The binder, an antibody Fv, covers a patch of NADH-quinone oxidoreductase subunit C from Chloroflexota where exposed hydrophobic strand residues lie between acidic loops and short helices. All structures and outcomes here come from prediction, and none has been measured.

Target sequence: MSDMETPLQAHLRAASRLLLQWSKETTTPEPNRVDVVIDATDLLAAVKAMQRANWGYLATITGIDLGVEAGEIELLYHFCSGAAVVTLRVRTPRDDPFVPSIYEIVPSVSFYERELIEMLGVTIVNTPNTQRLFLPDDWPAGVYPLRKDFKLEDAQTPGQGAGAGE

Starting design: VH: EVQLQESGPGLVQPSQSLSITCTVSGFSLTQNGVHWVRQSPGKGLEWLGVIRLRGKTEYNAAFISRLSISKDNSKSQVFFKMNSLQTNDTAIYFCVRENLVTLSFDYWGQGTLVTVSA VL: DVLMTQTPLSLPVSLGDQASISCRSSQTLQKSKTNTMLEWYLQKPGQSPKLLIYKASNRASGVPDRFSGSGSGTDFTLKISRVEAADLGVYYCFQSLKYPHTFGGGTKLEIK

Here is the predicted structure of the unmutated complex.
Amino acid sequence: MSDMETPLQAHLRAASRLLLQWSKETTTPEPNRVDVVIDATDLLAAVKAMQRANWGYLATITGIDLGVEAGEIELLYHFCSGAAVVTLRVRTPRDDPFVPSIYEIVPSVSFYERELIEMLGVTIVNTPNTQRLFLPDDWPAGVYPLRKDFKLEDAQTPGQGAGAGE
Amino acid sequence: EVQLQESGPGLVQPSQSLSITCTVSGFSLTQNGVHWVRQSPGKGLEWLGVIRLRGKTEYNAAFISRLSISKDNSKSQVFFKMNSLQTNDTAIYFCVRENLVTLSFDYWGQGTLVTVSA
Amino acid sequence: DVLMTQTPLSLPVSLGDQASISCRSSQTLQKSKTNTMLEWYLQKPGQSPKLLIYKASNRASGVPDRFSGSGSGTDFTLKISRVEAADLGVYYCFQSLKYPHTFGGGTKLEIK
């Protein structure tokens, strides 16, 4: 793998070139991975481009609360093709987080999008289903367990402390 | 069908407060932002402010000392309040939907004329 | 505040003519390489403004392909390839990158 571009590296480079027009930053965290930071308003175009190029498949969506000081939530759209992984990274303000749904392009994401809504409180614009998957029916509105400032006492019934917004 | 409809007082006396209600249908206030824009002969179109999905507001600095925007998601209503009106606040006031996919104003209310006259 | 300057203020045309309207911003409107926060609206007499173009060059739903937007950075153009009577009214450019969001002064498209 020293002097020649491997098929893996060529495949990753093809994805990087495809996404270059939307890239705010491209990094290579591992030899088999490319991360591309894109703006939320370019998400649909980037996902469509990956699908049209038939570059792998969307394996999962994950989310990270970057914290109160950073003030952002980051969503990670992981495309896989053999050993290659290309991740679209999208950041949204933590105090009013939203991104467009990609359901109309990749219908299999519905459960991933619902998980983001439930666990991080991200609005997924135009997603077809926002019903809960994991949390109990009496879980307080506005309390998101994967946020970095979450405390177990926040999961108490409404009216025991400062009210969660809805 | 997406609709926004403003309901306001029509005539307001100087120094009084203006309250306008924007009633929306065909979309959810939890999925779209609502902006306020006014149109006057002297200033043309002016952006006044926005209320976003979770209630965060941003106001034009020229109006921030006297403007308040709030909403009731369950009633599909957005409330616009502006204090200390003067005659140069005479304008048509619009509520406007922001499409959060395109970040553009894709639907406008019909507008309500507010005249500030002694 | 971002100043939005439209030219001309009035544009008399004959039906079937091509029309071109300019908008210049005092600051760049690029949010990213491909994401330009510039919109065009048409307000017909007695009506609310309607969206024509978003992100400098994307036609809104239902807008005929005779309308085209172009430009980046600070200089933007709206073209109408064949003016119809339904196109008469006032055209506004609008930036949504910086608070406060700001409109241009308008360009009135009218029959000469």

Numbering runs sequentially along each chain. Binder residues are marked VH or VL, and unmarked residues are the target's. VH CDR-H2 faces Asp95 and Asp96, CDR-H3 lies over Phe98, Pro100 and Val125, and VL meets Asp39, Thr41 and Asp42.

## Round 1: VH L53N and L100R

VH Leu53 touches Thr123 and hydrogen-bonds to Asp96 through its backbone, while VH Leu100 rests on Phe98 and Val125. Predicted affinity falls sharply, and the complex cannot be placed reliably. Making two hydrophobic contacts polar probably hurts, though their effects cannot be separated.

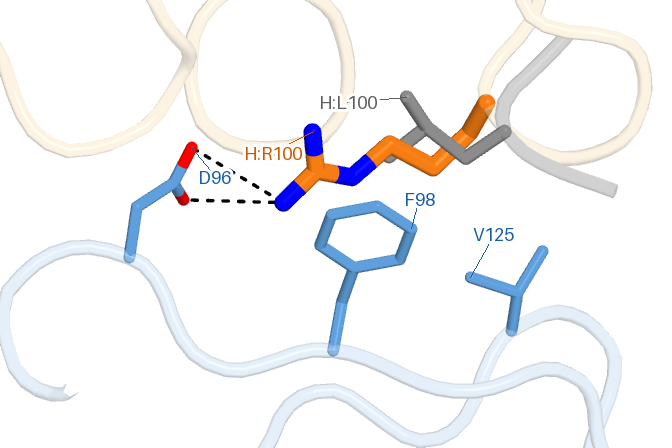
VH L100R near Asp96, Phe98 and Val125, with the old side chain gray, the new one orange and target residues blue. In every panel, a dashed line is a polar contact in that particular model; a bond that most other predictions lack is treated as absent in the text.

## Round 2: VH R52P

VH Arg52 lies against Asp96. With proline, predicted affinity is far lower and the binding geometry uncertain. Proline removes a positive charge beside an acidic loop and may also distort CDR-H2.

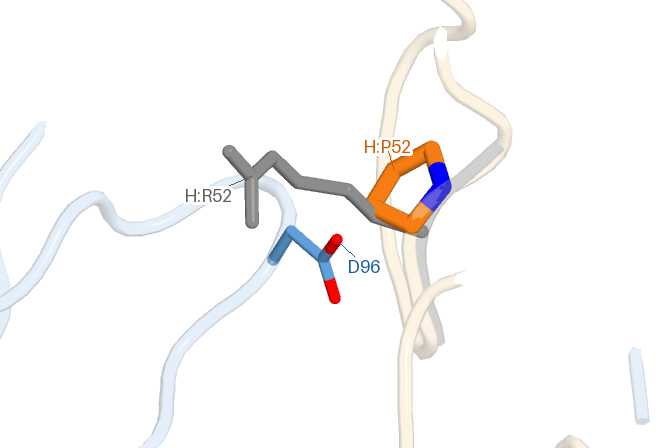
VH R52P near Asp96, overlaid on the earlier design's pose.

## Round 3: VH T102D

VH Thr102, in CDR-H3, makes no lasting contact with the target. Predicted affinity rises, and this becomes the best design so far. The aspartate makes no lasting contact either, but VH Leu53 now reaches Phe98. The benefit may be indirect, through loop shape.

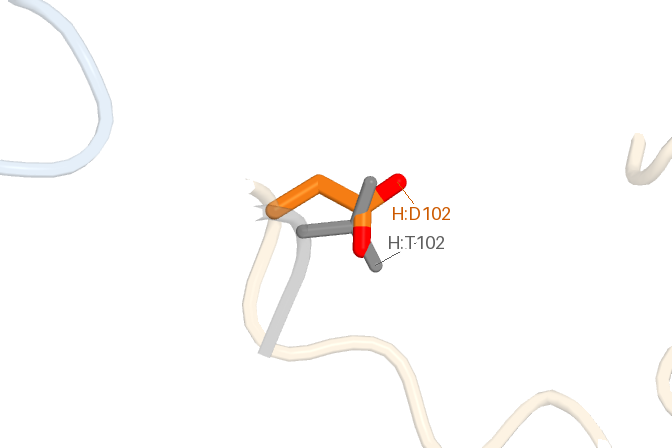
VH T102D, with no target residue close enough to draw.

## Round 4: VL T34N and N35H

In CDR-L1, VL Thr34 touches Gln21 and Trp22 and hydrogen-bonds to Asp42, while VL Asn35 bonds to Thr41 and Asp42. The pair gives much lower predicted affinity and no dependable model of the complex. These hydrogen bonds may need the original side-chain shapes.

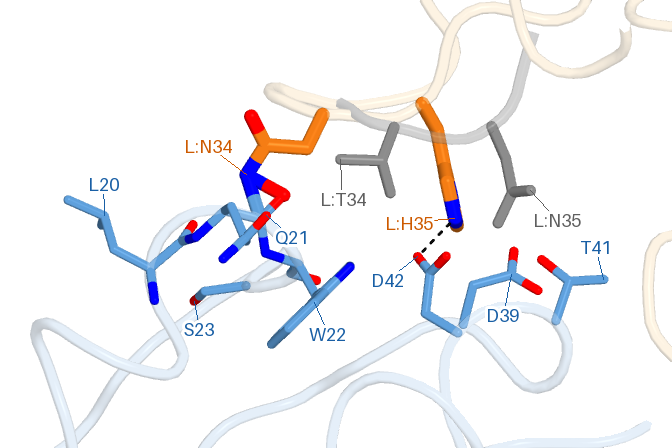
VL T34N and N35H near Gln21, Trp22, Asp39, Thr41 and Asp42.

## Round 5: VH L100A and L103F, VL K55E

Both VH leucines contact Phe98, VH Leu103 also meets Thr41, and VL Lys55 grazes Thr41. Predicted affinity drops steeply, leaving the pose unresolved. Reshaped packing around Phe98 could be responsible, as could a new negative charge near Asp42.

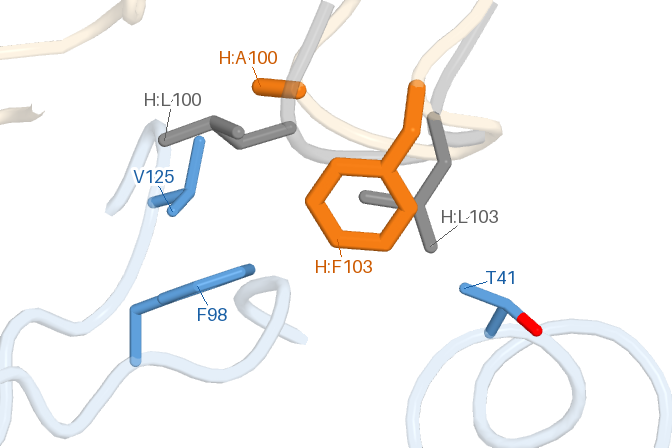
VH L100A and L103F near Thr41, Phe98 and Val125, overlaid on the earlier pose.

## Round 6: VH R52K, VL K31Y

VH Arg52 only brushes Asp96 and Phe98, and VL Lys31 sits against Asp39. Predicted affinity is much lower, with no trustworthy placement. The VH swap keeps its charge, so losing the lysine beside Asp39 is the likelier cause.

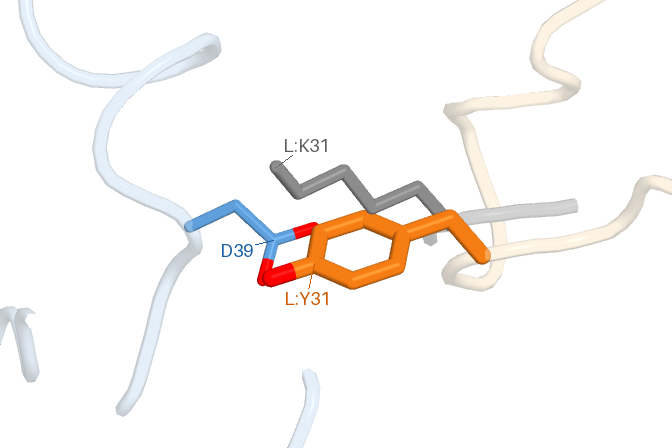
VL K31Y beside Asp39.

## Round 7: VH V34A, R52K and R54K

VH Val34 has no lasting target contact, and VH Arg52 skims Asp96 and Phe98. VH Arg54 touches Asp96 and hydrogen-bonds to Tyr144 and the Gly121 backbone. Predicted affinity is higher, and all three swaps are kept. VH Lys52 settles against Asp96, while VH Lys54 bonds to Tyr144 and, through its backbone, to Asp96. No single swap can take the credit, but lysine is tolerated at VH 52, which strengthens the suspicion of VL K31Y.

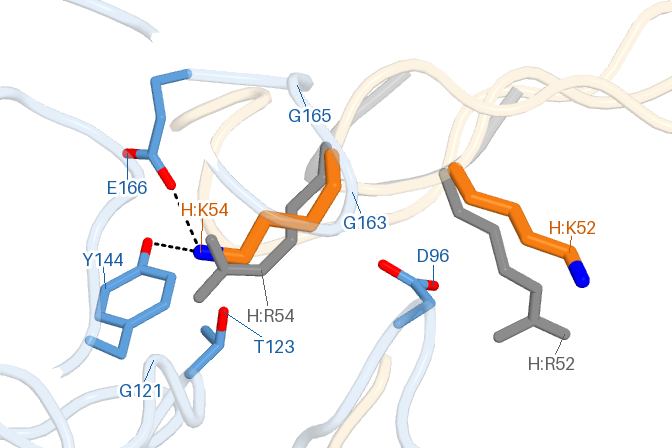
VH R52K and R54K near Asp96, Gly121, Thr123 and Tyr144.

## Round 8: VH K54Y

VH Lys54 hydrogen-bonds to Asp96 and Tyr144. Tyrosine lowers predicted affinity greatly, and no clear pose emerges. The site seems to prefer a flexible, positive side chain to a neutral ring.

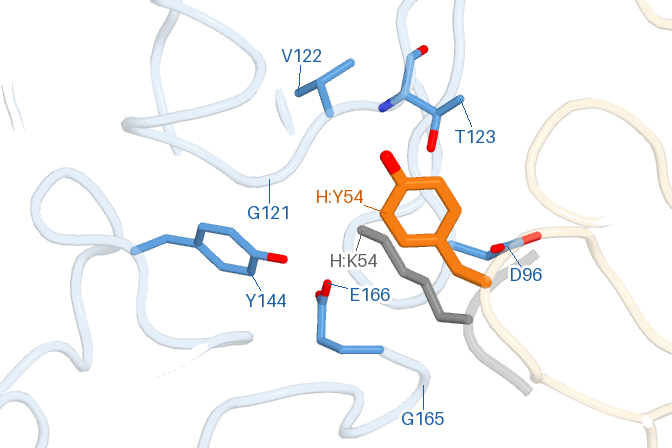
VH K54Y near Asp96, Gly121 and Tyr144, overlaid on the earlier pose.

## Round 9: VH K54T and L100V, VL K33T

VH Lys54 bonds to Asp96 and Tyr144, VH Leu100 touches Phe98, and VL Lys33 bonds to the backbone of Leu20 and Ser23. Predicted affinity is far lower and the interface undefined. Each swap shortens a contacting side chain, so any could cost reach.

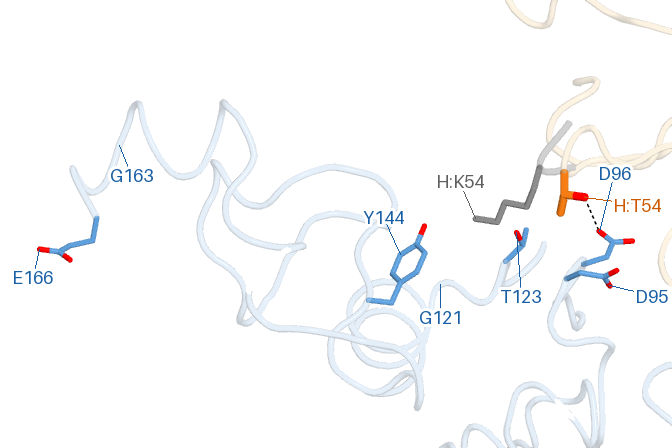
VH K54T near Asp96, Gly121 and Tyr144.

## Round 10: VL L29V

VL Leu29, in CDR-L1, does not engage the target. Predicted affinity is essentially unchanged, and the swap is not kept. Valine also stays clear, though VL Asn35 gains a hydrogen bond to Asp39. The smaller side chain probably supports the loop equally well.

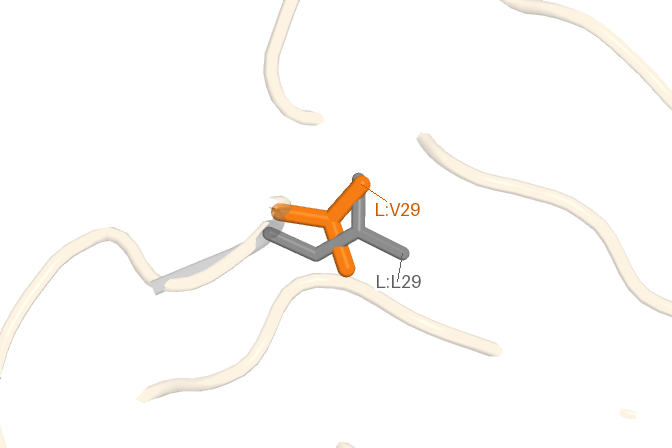
VL L29V, with no target residue close enough to draw.

## Round 11: VH G33R and E98Q

Neither VH Gly33 in CDR-H1 nor VH Glu98 in CDR-H3 contacts the target consistently. Together the swaps raise predicted affinity, giving a new best design so far. VH Arg33 forms a salt bridge with Asp96, while VH Gln98 stays out of contact. VH Leu53 now leans on Asp96, and the VH Val101 backbone bonds to Thr41 as VL Asn35 loses its bond there. The salt bridge is an appealing explanation, but both swaps make the binder more positive, which may suit this acidic surface.

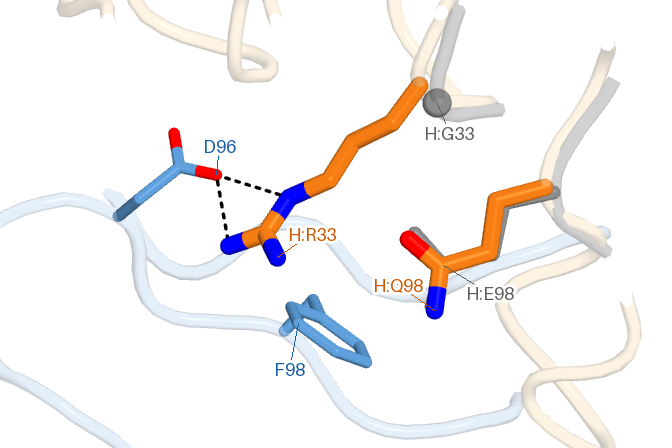
VH G33R and E98Q near Asp96 and Phe98.

## Round 12: VL K55T

VL Lys55, in CDR-L2, touches and hydrogen-bonds to Thr41. Predicted affinity barely moves, so lysine stays. Threonine loses that contact, and VH Val101 loses its bond to Thr41. New contacts may compensate: VH Leu100 with Val125, VL Lys31 with Thr41, and VL Ser32 with Asp39.

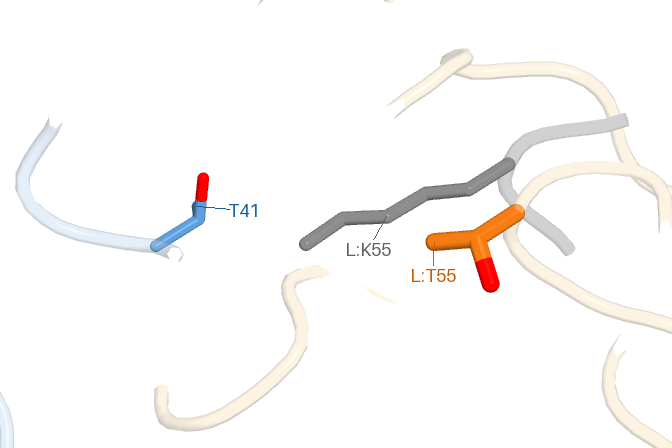
VL K55T beside Thr41.

## Round 13: VH L100K

VH Leu100 rests on Phe98. This single swap makes predicted affinity much lower. The lysine leaves Phe98 for Val125 and Asn126, hydrogen-bonding to the latter. VH Val101 loses Thr41 and Pro100, and VH Lys54 loses Tyr144. A new polar contact apparently cannot replace leucine's fit against the ring.

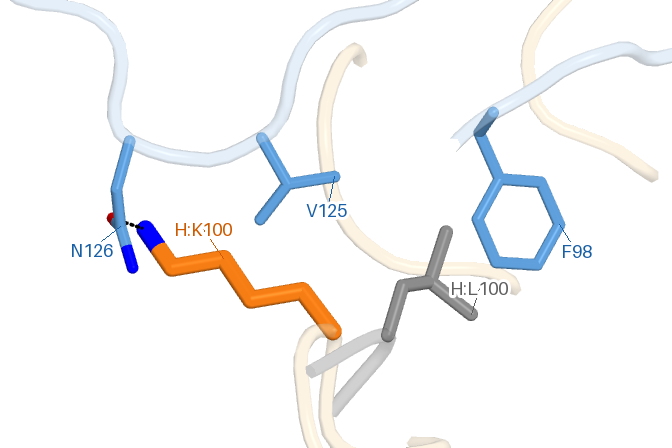
VH L100K near Phe98, Val125 and Asn126.

## Round 14: VH K52R and V101L, VL N35Y

VH Lys52 touches Asp96, VH Val101 meets Pro100 and Thr41, and VL Asn35 touches Thr41 and bonds to Asp39 and Asp42. Predicted affinity is lower. VH Arg52 adds a salt bridge to Asp95, and VH Leu101 extends to Val125 and Asn126. However, VL Tyr35 bonds to neither aspartate, and the bonds from VH 101 and VL Lys55 to Thr41 disappear. Those losses plausibly outweigh the gains.

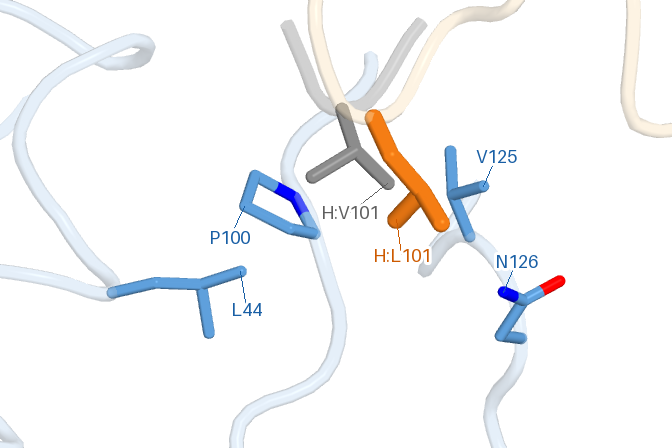
VH V101L near Leu44, Pro100, Val125 and Asn126.

## Round 15: VH K52E and L53Y, VL N35P

VH Lys52 contacts Asp96, VH Leu53 spans Asp96, Phe98 and Thr123, and VL Asn35 bonds to Asp39 and Asp42. Predicted affinity falls a long way. VH Tyr53 keeps the same neighbors, but VH Glu52 disengages, VH Arg33 loses its salt bridge, and VH Lys54 loses Asp96 and Tyr144. VL Pro35 merely touches Asp39. Repulsion between the glutamate and Asp96 is a likely contributor, alongside the lost VL bonds.

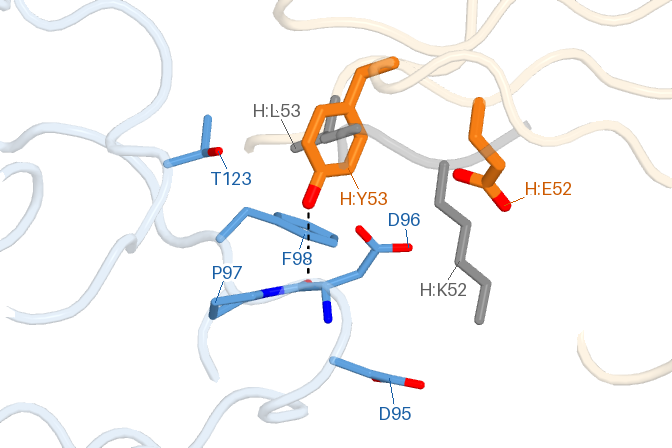
VH K52E and L53Y near Asp95, Asp96, Phe98 and Thr123.

## Round 16: VH L100I, D102T and L103F

Both VH leucines touch Phe98, VH Leu103 also meets Thr41, and VH Asp102 just grazes Thr41. The result is much lower predicted affinity. VH Ile100 and VH Phe103 retain those partners, with the isoleucine adding Val125, while VH Thr102 makes no lasting contact and VH Val101 loses Thr41. The contacts hardly explain so large a drop, though undoing round 3 may contribute.

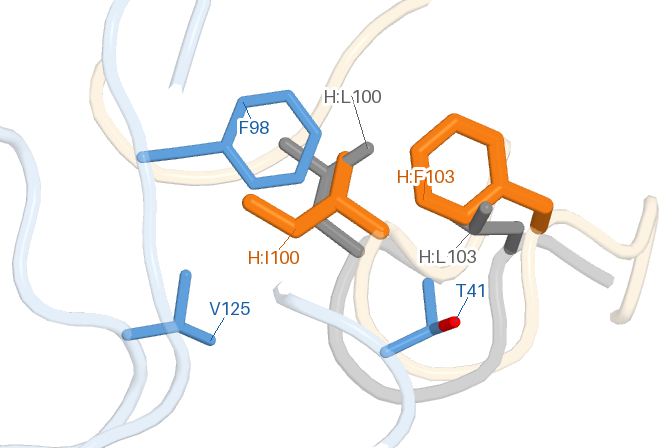
VH L100I and L103F near Thr41, Phe98 and Val125.

## Round 17: VH R33Y, K52R and K54R

VH Arg33 forms a salt bridge with Asp96, VH Lys52 touches it, and VH Lys54 bonds to Asp96, Gly121 and Tyr144. Predicted affinity holds about level, and the swaps are not kept. VH Tyr33 hydrogen-bonds to Asp96, VH Arg52 stays against it, and VH Arg54 takes over the salt bridge, bonding to Gly121 and Thr123 but not Tyr144. The charge partner for Asp96 can apparently come from either loop.

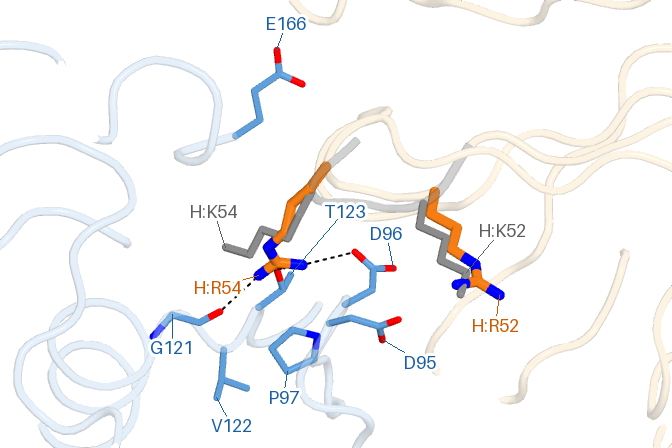
VH K52R and K54R near Asp95, Asp96, Pro97, Gly121 and Thr123.

## What this target wants

The best design overall comes from round 11 and carries VH G33R, V34A, R52K, R54K, E98Q and T102D. Its interface is confidently modelled, and its predicted affinity is far higher than at the start.

Final design: VH: EVQLQESGPGLVQPSQSLSITCTVSGFSLTQNRAHWVRQSPGKGLEWLGVIKLKGKTEYNAAFISRLSISKDNSKSQVFFKMNSLQTNDTAIYFCVRQNLVDLSFDYWGQGTLVTVSA VL: DVLMTQTPLSLPVSLGDQASISCRSSQTLQKSKTNTMLEWYLQKPGQSPKLLIYKASNRASGVPDRFSGSGSGTDFTLKISRVEAADLGVYYCFQSLKYPHTFGGGTKLEIK

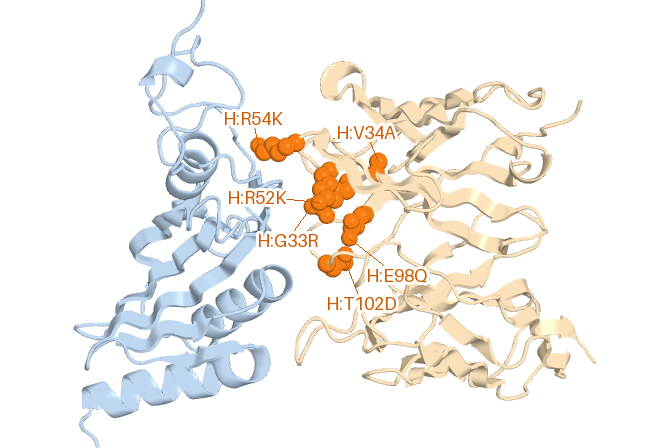
The final complex, with the target pale blue, the binder pale orange and side chains changed from the start as orange spheres.

Around Asp96, the predictions favor positive charge: lysine or arginine at VH 52 and 54, and arginine at VH 33, or tyrosine there alongside the two arginines. Over Phe98 and Pro100, they favor keeping VH Leu53, Leu100, Val101 and Leu103. Every variant that replaced VH Leu100 had much lower predicted affinity, though only lysine was tried alone. Aspartate is preferred to threonine at VH 102 despite little direct contact.

Along Asp39, Thr41 and Asp42, the predictions favor VL Lys31 and the compact hydrogen-bonding side chains of VL Thr34 and Asn35, although that evidence comes from combined swaps. VL 29 tolerates valine, and VL 55 tolerates threonine. The predictions argue against proline or an acid at VH 52, tyrosine at VH 54, a positive charge at VH 100, and rings at VL 35.